The binder covers a patch of an MmcQ/YjbR family DNA-binding protein formed mostly by loops, where aromatic rings lie among charged side chains. The binder is a nanobody, and both chains are numbered sequentially, without an antibody scheme. Every structure and binding change here is computed, not measured in a lab.

Target: MTLFDRKTFDRVLGEWPGVRFVDQWDSHVAKVGDKVFAVLGEREDWRLVVKCSEESFEILTSLEGIAQAPYFAKRKWISIGDHSPLEQEELEHYVRRSYELVAAGLTKKLRGELGIVIDNAPRL

Starting nanobody: QVQLVESGGGLVQVGGSLRLSCVVSGSISGMYLMGWYRQAPGKRREMVADIDFLGDTNYAGSVKGRFTISRDNAKKTSYLQMNNVKPEDTGVYYCRLNIRGSYWGQGTQVTVSS

The predicted pose of the binder on its target:
């Protein structure tokens, strides 16, 4: 089972502090605090949408089945199709990275209230 | 079908303010991008601002700090608050909706007078 499956998506992401799910915009949306960090799409033009670093954006969008997510104003959102070369472990990595990037944008107070601890060690 | 209805254009004095509105008529759902473009006589249509369903925005450098785009998803409306307008802001302002393609409004004239 992969993160493209709703039950797997909820089980994996739901273990992370501050994560909640809502159905919005004809999609299944994962939020940390009040901010979106992942979207599970049921439409053919996008399957899994996540935020990524600028470096990862350039690398990942060069792969088959991965593109800039449509309708997002900022380039740092990508859509990952279920025919992409990413395996389950890689999908989980990039969804976790999206969570970390979005959570880092929350206030220190809010992260503390939600029990969120972000590892600040550099990662590539 | 989907149509865009613009309002709020008109004459405004240099340094003044004006608020443009764009309402989407018809049934839309899901994720979409709303934006404002403008075209001065003899020039190409240029982006002014856009805003996504999360509320994230982009602005042209010439309007940043003076114009603010916002949206009301319940009303399917975008707003362009134009403050401290300049003569170079004169032009026809077009609303854009990007939802599986582009829809454009008919345009509303903004004229900045001294």
């Amino acid at each position: 089972m992969t993160l493209f499956d709703r039950k797997t998506f909820d089980r994996v992401l739901g273990e992370w502090p501050g994560v909640r799910f809502v159905d919005q915009w004809d999609s299944h949306v994962a939020k940390v605090g009040d901010k979106v960090f992942a979207v599970l799409g049921e439409r053919e033009d996008w399957r899994l949408v996540v935020k990524c670093s600028e470096e990862s954006f350039e690398i990942l969008t060069s792969l088959e089945g991965i593109a800039q997510a449509p309708y997002f104003a900022k380039r740092k959102w990508i859509s990952i199709g279920d025919h992409s070369p990413l395996e389950q472990e890689e999908l989980e990595h990039y969804v976790r990275r999206s969570y970390e990037l979005v959570a880092a944008g929350l206030t220190k107070k809010l992260r503390g209230e939600l029990g969120i601890v972000i590892d600040n060690a550099p990662r590539l | 079908q989907v149509q865009l209805v613009e309002s709020g254009g008109g004459l405004v004095q240099v340094g003044g303010s004006l608020r443009l509105s764009c309402v989407v008529s018809g049934s839309i759902s899901g994720m979409y991008l709303m934006g404002w473009y403008r075209q001065a006589p003899g020039k190409r249509r240029e982006m002014v601002a856009d805003i996504d369903f999360l509320g994230d925005t982009n602005y042209a450098g010439s309007v940043k700090g003076r114009f603010t785009i916002s949206r009301d998803n319940a009303k399917k409306t975008s707003y362009l608050q134009m403050n401290n307008v300049k003569p170079e802001d004169t032009g026809v302002y077009y609303c854009r909706l990007n939802i599986r393609g582009s829809y454009w409004g008919q345009g509303t004239q903004v004229t900045v007078s001294s």

Each design mutates the reference, the best nanobody so far, which is initially the starting one. Mutated residues belong to the nanobody, and the partners they touch belong to the target.

In CDR1, Ser29 hydrogen-bonds to target Asp26 and Leu33 rests on Ala73. Would you estimate that serine 29 to tyrosine with leucine 33 to phenylalanine strengthens, weakens or preserves binding? It weakens it, by this prediction. No reliable pose emerges; the rings may be too bulky.

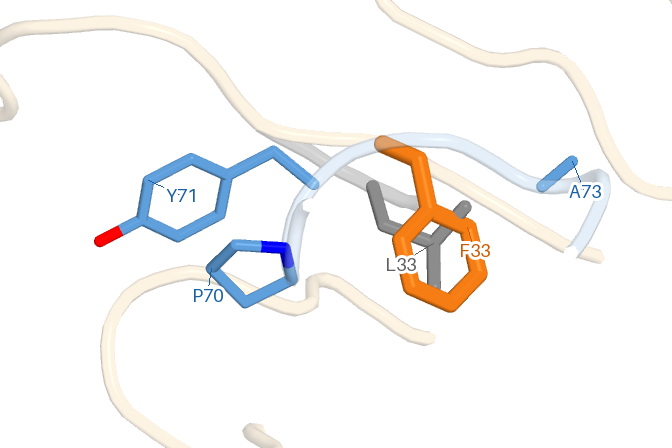
Leucine 33 to phenylalanine near target Tyr71 and Ala73, with the old side chain gray, the new one orange and target residues blue. Throughout, dashed lines are the polar contacts of just the one model drawn; the text counts only contacts that most of the models share.

Met31 touches target Trp25, Val39 and Tyr71, while Asn58 in CDR2 hydrogen-bonds to Lys74 and the Ala73 backbone. Judge methionine 31 to tryptophan with asparagine 58 to tryptophan: does predicted binding drop? Yes, it drops. The placement is uncertain, perhaps because an indole crowds the interface.

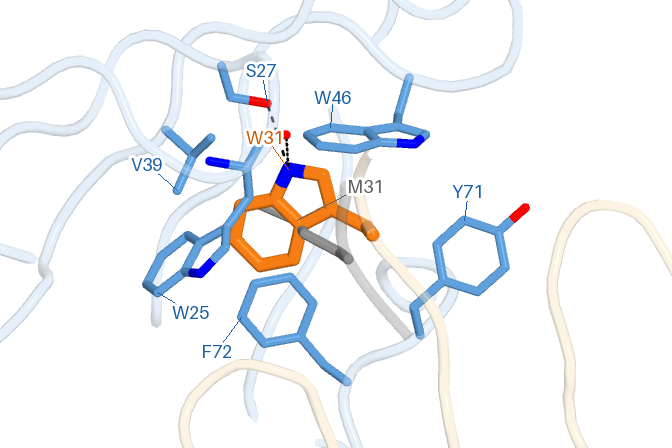
Methionine 31 to tryptophan near target Trp25, Trp46 and Tyr71.

Gly30 grazes target Trp25 and Asp26, and Asp56 lies against Lys74. Does glycine 30 to phenylalanine with aspartate 56 to alanine improve binding? No, predicted binding worsens. The new contacts are unclear, but losing glycine's flexibility or a favorable charge pairing could matter.

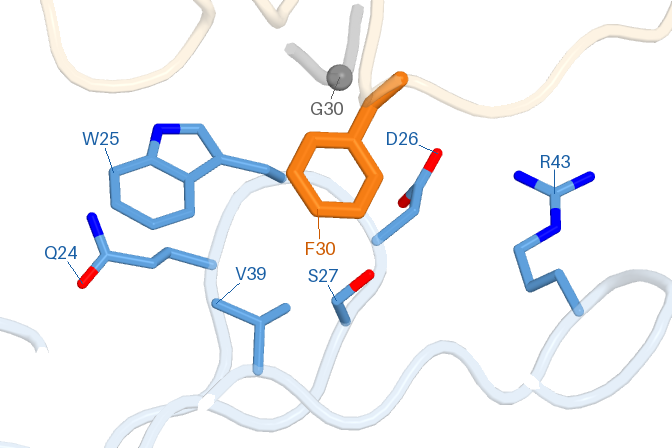
Glycine 30 to phenylalanine near target Trp25 and Asp26.

Asp52 in CDR2 touches target Phe72 and Ala73, hydrogen-bonding to the latter's backbone. Is aspartate 52 to methionine, with methionine 31 to valine beside target Trp25, neutral? No, it is predicted to be detrimental. No dependable pose results, though methionine is unlikely to replace that hydrogen bond.

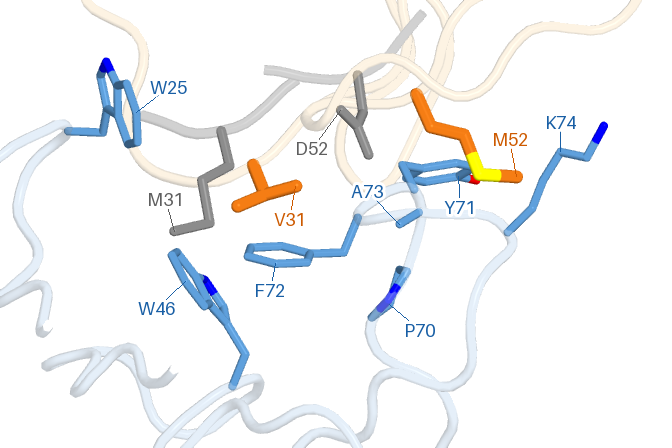
Aspartate 52 to methionine and methionine 31 to valine near target Trp25, Phe72 and Ala73.

Arg100 in CDR3 forms a salt bridge with target Glu44 and a backbone hydrogen bond to Tyr71, but sits near positive Arg43. What would you expect from arginine 100 to isoleucine, with aspartate 52 to isoleucine beside target Ala73? Weaker binding, by this estimate. The geometry is unresolved; lost polar contacts may outweigh any relief from repulsion.

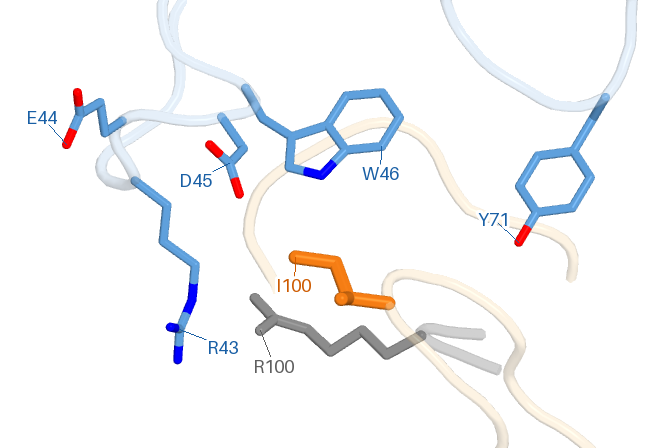
Arginine 100 to isoleucine near target Arg43, Glu44 and Tyr71.

Phe53 and Leu54 both contact target Trp25 and Phe72, and Leu54 also reaches Val36 and Trp77. Consider phenylalanine 53 to tyrosine with leucine 54 to phenylalanine: does predicted binding fall? Yes, it falls. No clear arrangement emerges, possibly because this hydrophobic patch resists extra bulk or a hydroxyl.

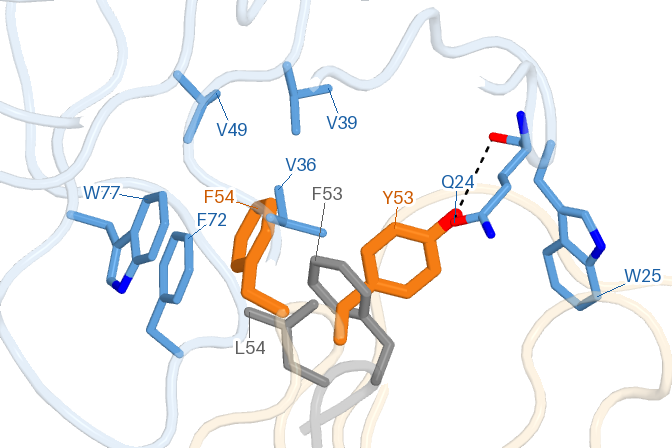
Phenylalanine 53 to tyrosine and leucine 54 to phenylalanine near target Trp25, Phe72 and Trp77.

Phe53 meets target Trp25 and Phe72, Asn58 bonds to Ala73 and Lys74, and Asn98 touches Tyr71. Do phenylalanine 53 to methionine, asparagine 58 to aspartate and asparagine 98 to arginine improve binding? Yes, predicted binding improves greatly, making this the reference.

Met53 adds target Tyr71 to its partners, Asp58 rests on Ala73 without the former hydrogen bonds, and Arg98 stays on Tyr71. The backbone bond to Tyr71 shifts from binder Arg100 to Ile99. Flexible methionine may fit the rings better, and aspartate may complement target Lys74, but no mutation can be credited alone.

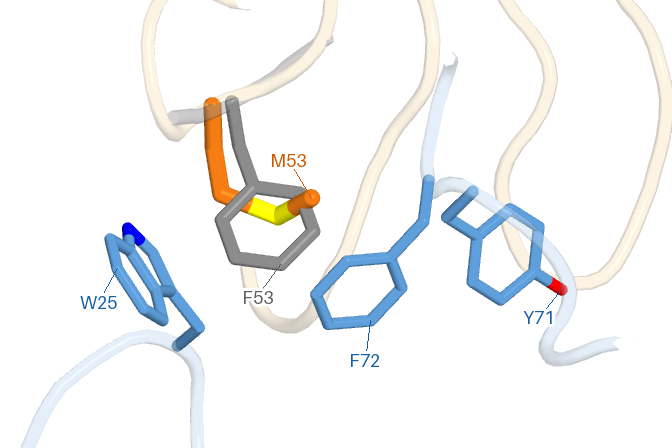
Phenylalanine 53 to methionine near target Trp25, Tyr71 and Phe72.

Leu54 sits among target Trp25, Val36, Phe72 and Trp77, with Asp58 on Ala73. Is leucine 54 to phenylalanine with aspartate 58 to asparagine neutral? No, it is predicted to be highly detrimental. Asn58 regains its hydrogen bonds, but Phe54 trades target Trp77 for Val29, and binder Met53 loses Tyr71 and Phe72. The larger ring may displace CDR2.

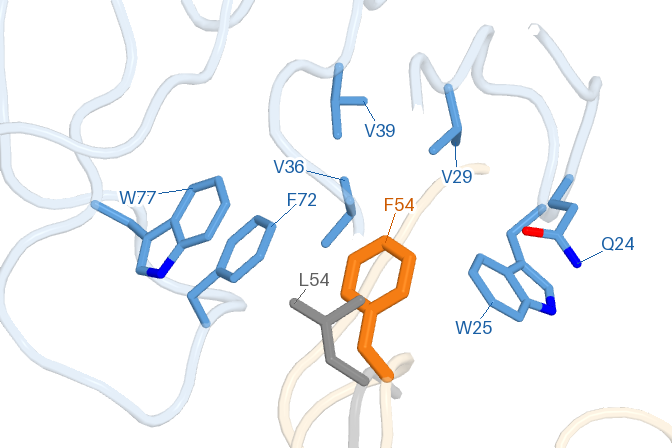
Leucine 54 to phenylalanine near target Trp25, Val29, Val36 and Trp77.

Met31 now contacts target Trp25, Trp46, Tyr71 and Phe72, while the Ile99 backbone bonds to Tyr71. Do methionine 31 to phenylalanine and isoleucine 99 to tyrosine strengthen, weaken or preserve binding? They strengthen it, by this prediction, and both join the reference.

Phe31 keeps the same partners and Tyr99 leans on target Tyr71, suggesting favorable packing between rings. The backbone bond returns to binder Arg100. The gain comes despite binder Met53 losing Tyr71 and Phe72, and binder Gly30 losing a backbone bond to Asp26.

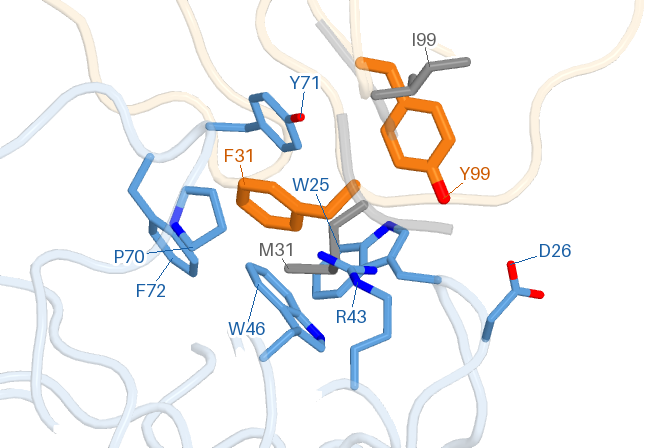
Methionine 31 to phenylalanine and isoleucine 99 to tyrosine near target Trp25, Trp46 and Tyr71.

Thr57 bonds through its backbone to target Lys74, and Arg98 lies on Tyr71. Judge threonine 57 to aspartate with arginine 98 to isoleucine: does predicted binding drop? Yes, sharply. Both contacts persist, so they do not explain the loss.

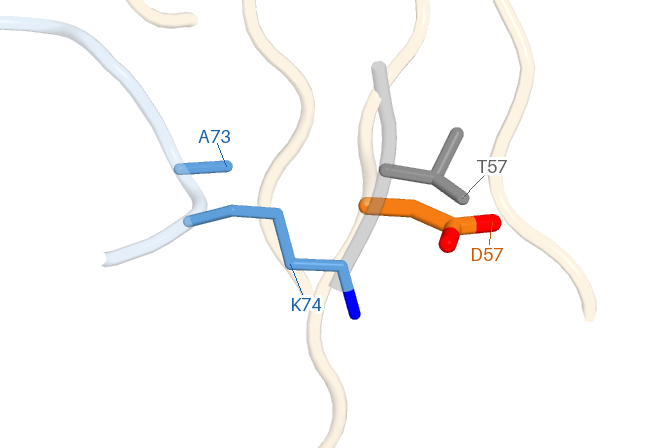
Threonine 57 to aspartate near target Ala73 and Lys74.

Met34 has no consistent target contact, while Arg100 presses against like-charged target Arg43 and bonds to Tyr71. Does methionine 34 to isoleucine with arginine 100 to leucine improve predicted binding? Yes, and both are carried forward. Leu100 keeps the packing and backbone bond, while Ile34 still lacks a steady partner. Relief of charge repulsion is plausible, though Ile34 could contribute indirectly.

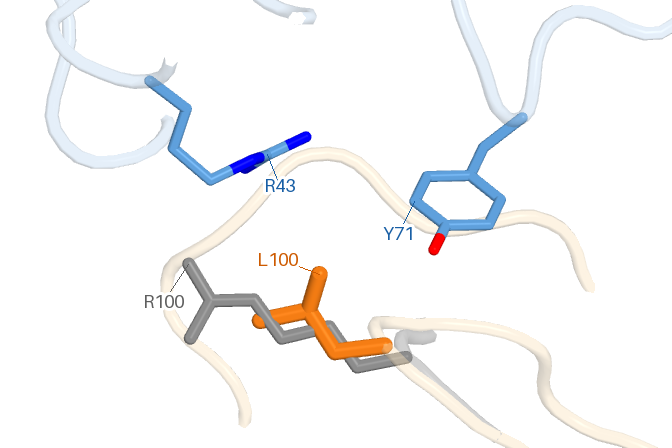
Arginine 100 to leucine near target Arg43 and Tyr71.

Ser29 bonds to target Asp26, Asp56 meets Lys74, and Tyr99 now hydrogen-bonds to Arg43 while touching Tyr71. Are serine 29 to tryptophan, aspartate 56 to tryptophan and tyrosine 99 to arginine together neutral? No, the predicted harm is large. The pose is uncertain; bulk or renewed repulsion from target Arg43 could be responsible.

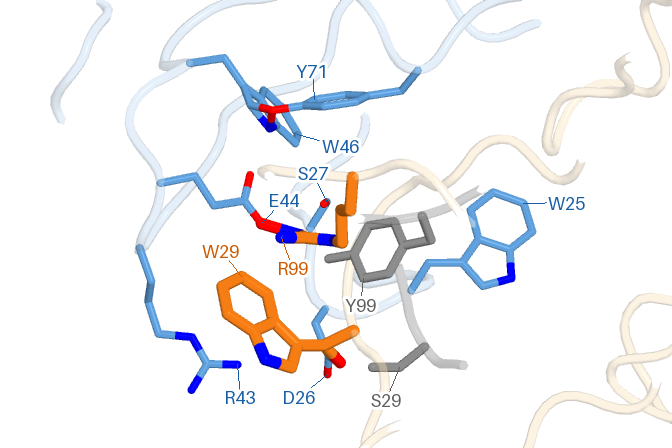
Serine 29 to tryptophan and tyrosine 99 to arginine near target Asp26, Arg43 and Tyr71.

Phe31 nestles among the target's rings, and Arg98 and Tyr99 touch Tyr71. What is your estimate for phenylalanine 31 to isoleucine, arginine 98 to proline and tyrosine 99 to leucine? Much weaker binding, as computed. Without a trustworthy pose, lost aromatic packing and proline distorting CDR3 remain conjectures.

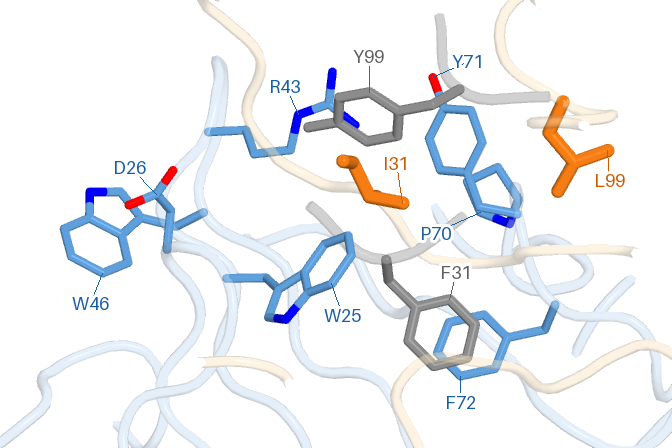
Phenylalanine 31 to isoleucine and tyrosine 99 to leucine near target Trp25, Trp46 and Tyr71.

Ser29 contacts target Asp26, Phe31 the aromatic cluster, and Leu33 both Tyr71 and Ala73. Take serine 29 to histidine, phenylalanine 31 to histidine and leucine 33 to isoleucine: does predicted binding drop? Yes, steeply. The complex is poorly defined; polar histidine may suit the cluster less than phenylalanine does.

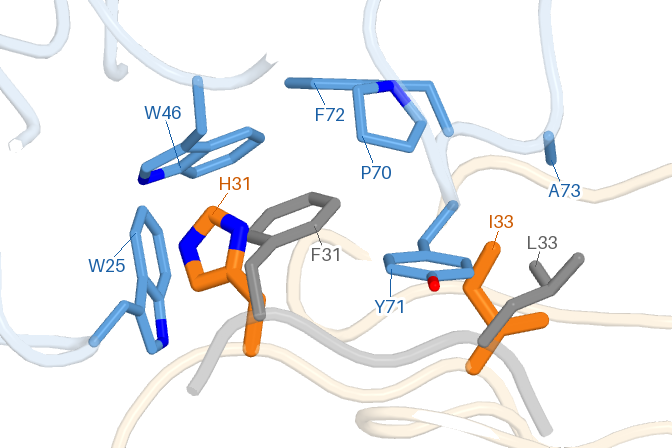
Phenylalanine 31 to histidine and leucine 33 to isoleucine, laid onto the reference pose near target Trp25, Tyr71 and Ala73.

Leu54 occupies the patch around target Val36, and Leu100 rests against Arg43. Do leucine 54 to phenylalanine and leucine 100 to phenylalanine improve binding? No, predicted binding is far worse, with no reliable placement. Every design containing Phe54 has lost ground, suggesting limited room, although that mutation never appears alone.

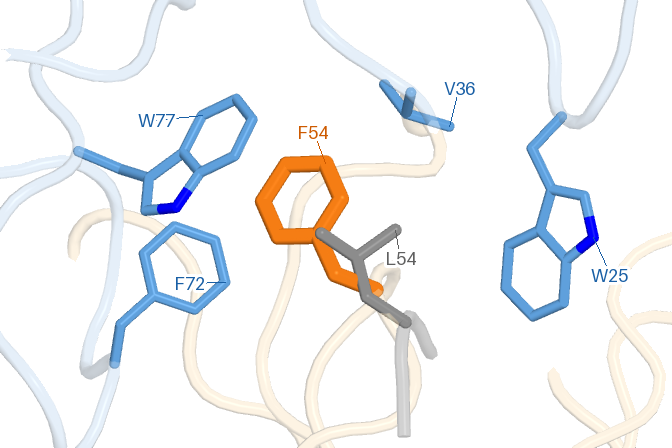
Leucine 54 to phenylalanine near target Trp25, Val36, Phe72 and Trp77.

Ser29 hydrogen-bonds to target Asp26, and Asp58 touches Ala73. Is serine 29 to lysine with aspartate 58 to tryptophan neutral? No, it is modelled as detrimental. Lys29 only brushes target Trp25 and Asp26, and Trp58 scarcely meets Ala73. Opposite charges do not guarantee a salt bridge, and shorter side chains may fit better here.

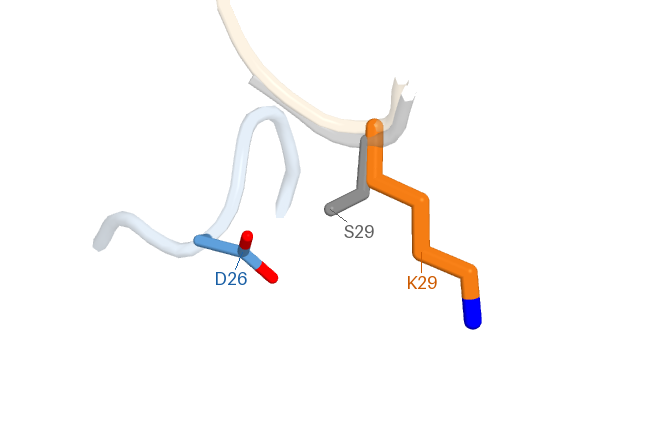
Serine 29 to lysine near target Asp26.

Ser29 and Tyr99 hydrogen-bond to target Asp26 and Arg43 respectively, while Phe31 meets the aromatic cluster. Would serine 29 to asparagine, phenylalanine 31 to glutamine and tyrosine 99 to phenylalanine strengthen, weaken or preserve binding? They weaken it greatly, by this prediction. Contacts cannot be assigned, but removing a ring and two hydroxyls could cost both packing and hydrogen bonds.

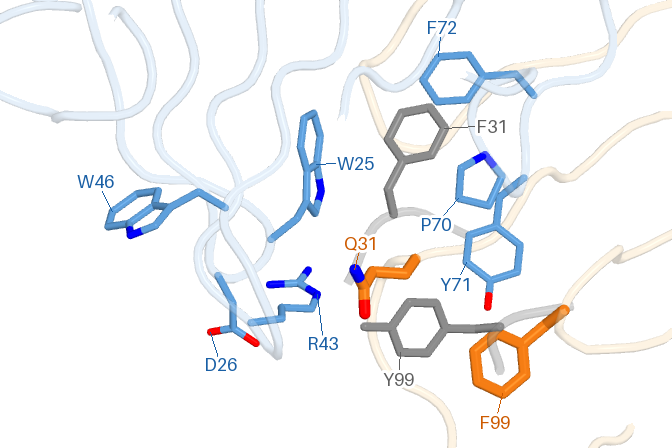
Phenylalanine 31 to glutamine and tyrosine 99 to phenylalanine near target Trp25, Arg43 and Tyr71.

Asp52 bonds to the backbone of target Ala73, and Tyr99 to Arg43. Judge aspartate 52 to threonine with tyrosine 99 to phenylalanine: does predicted binding drop? Yes, by a wide margin. Thr52 merely skims target Tyr71, and Phe99 touches Arg43 without a hydrogen bond. Binder Phe31 gains target Val39, but binder Ser29, Leu33 and Leu54 lose Asp26, Ala73 and Trp25 respectively. The removed hydrogen bonds may help position the whole interface.

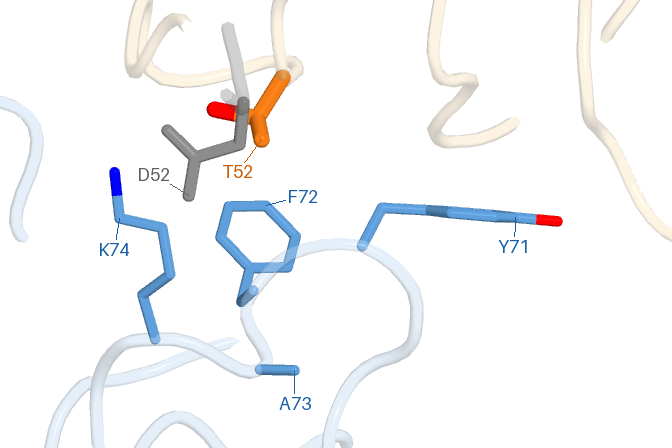
Aspartate 52 to threonine near target Tyr71, Phe72 and Ala73.

The best design carries Phe31, Ile34, Met53, Asp58, Arg98, Tyr99 and Leu100. Its interface is confidently modelled, and its predicted binding is far better than the starting nanobody's.

Final nanobody: QVQLVESGGGLVQVGGSLRLSCVVSGSISGFYLIGWYRQAPGKRREMVADIDMLGDTDYAGSVKGRFTISRDNAKKTSYLQMNNVKPEDTGVYYCRLRYLGSYWGQGTQVTVSS

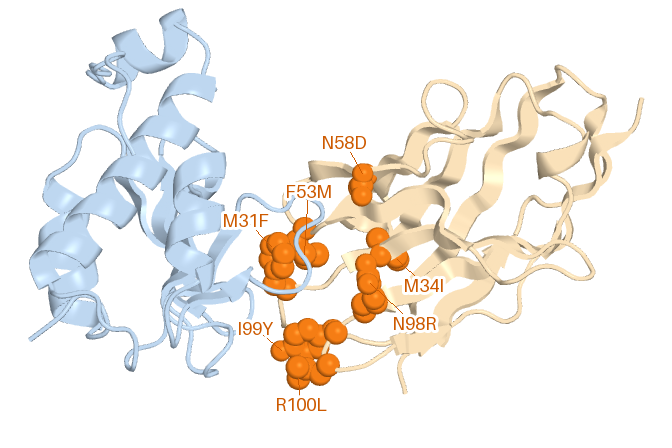
The final complex, with the target pale blue, the binder pale orange and side chains that differ from the start as orange spheres.

The predictions favor a binder that covers the target's aromatic residues with phenylalanine at 31, methionine at 53, leucines at 33 and 54, and arginine at 98. Beside target Arg43, they favor a hydrogen-bonding tyrosine at 99 and an uncharged leucine at 100. Small polar binder residues complete the interface: Ser29 faces target Asp26, while Asp52, Asp56, Thr57 and Asp58 line the target loop bearing Ala73 and Lys74.

Because the mutations come in groups, each preference is an inference. With that caution, the predictions favor avoiding large side chains at binder positions 29, 56 and 58, phenylalanine at 54, polar replacements at 31, loss of Asp52, and positive charge next to target Arg43.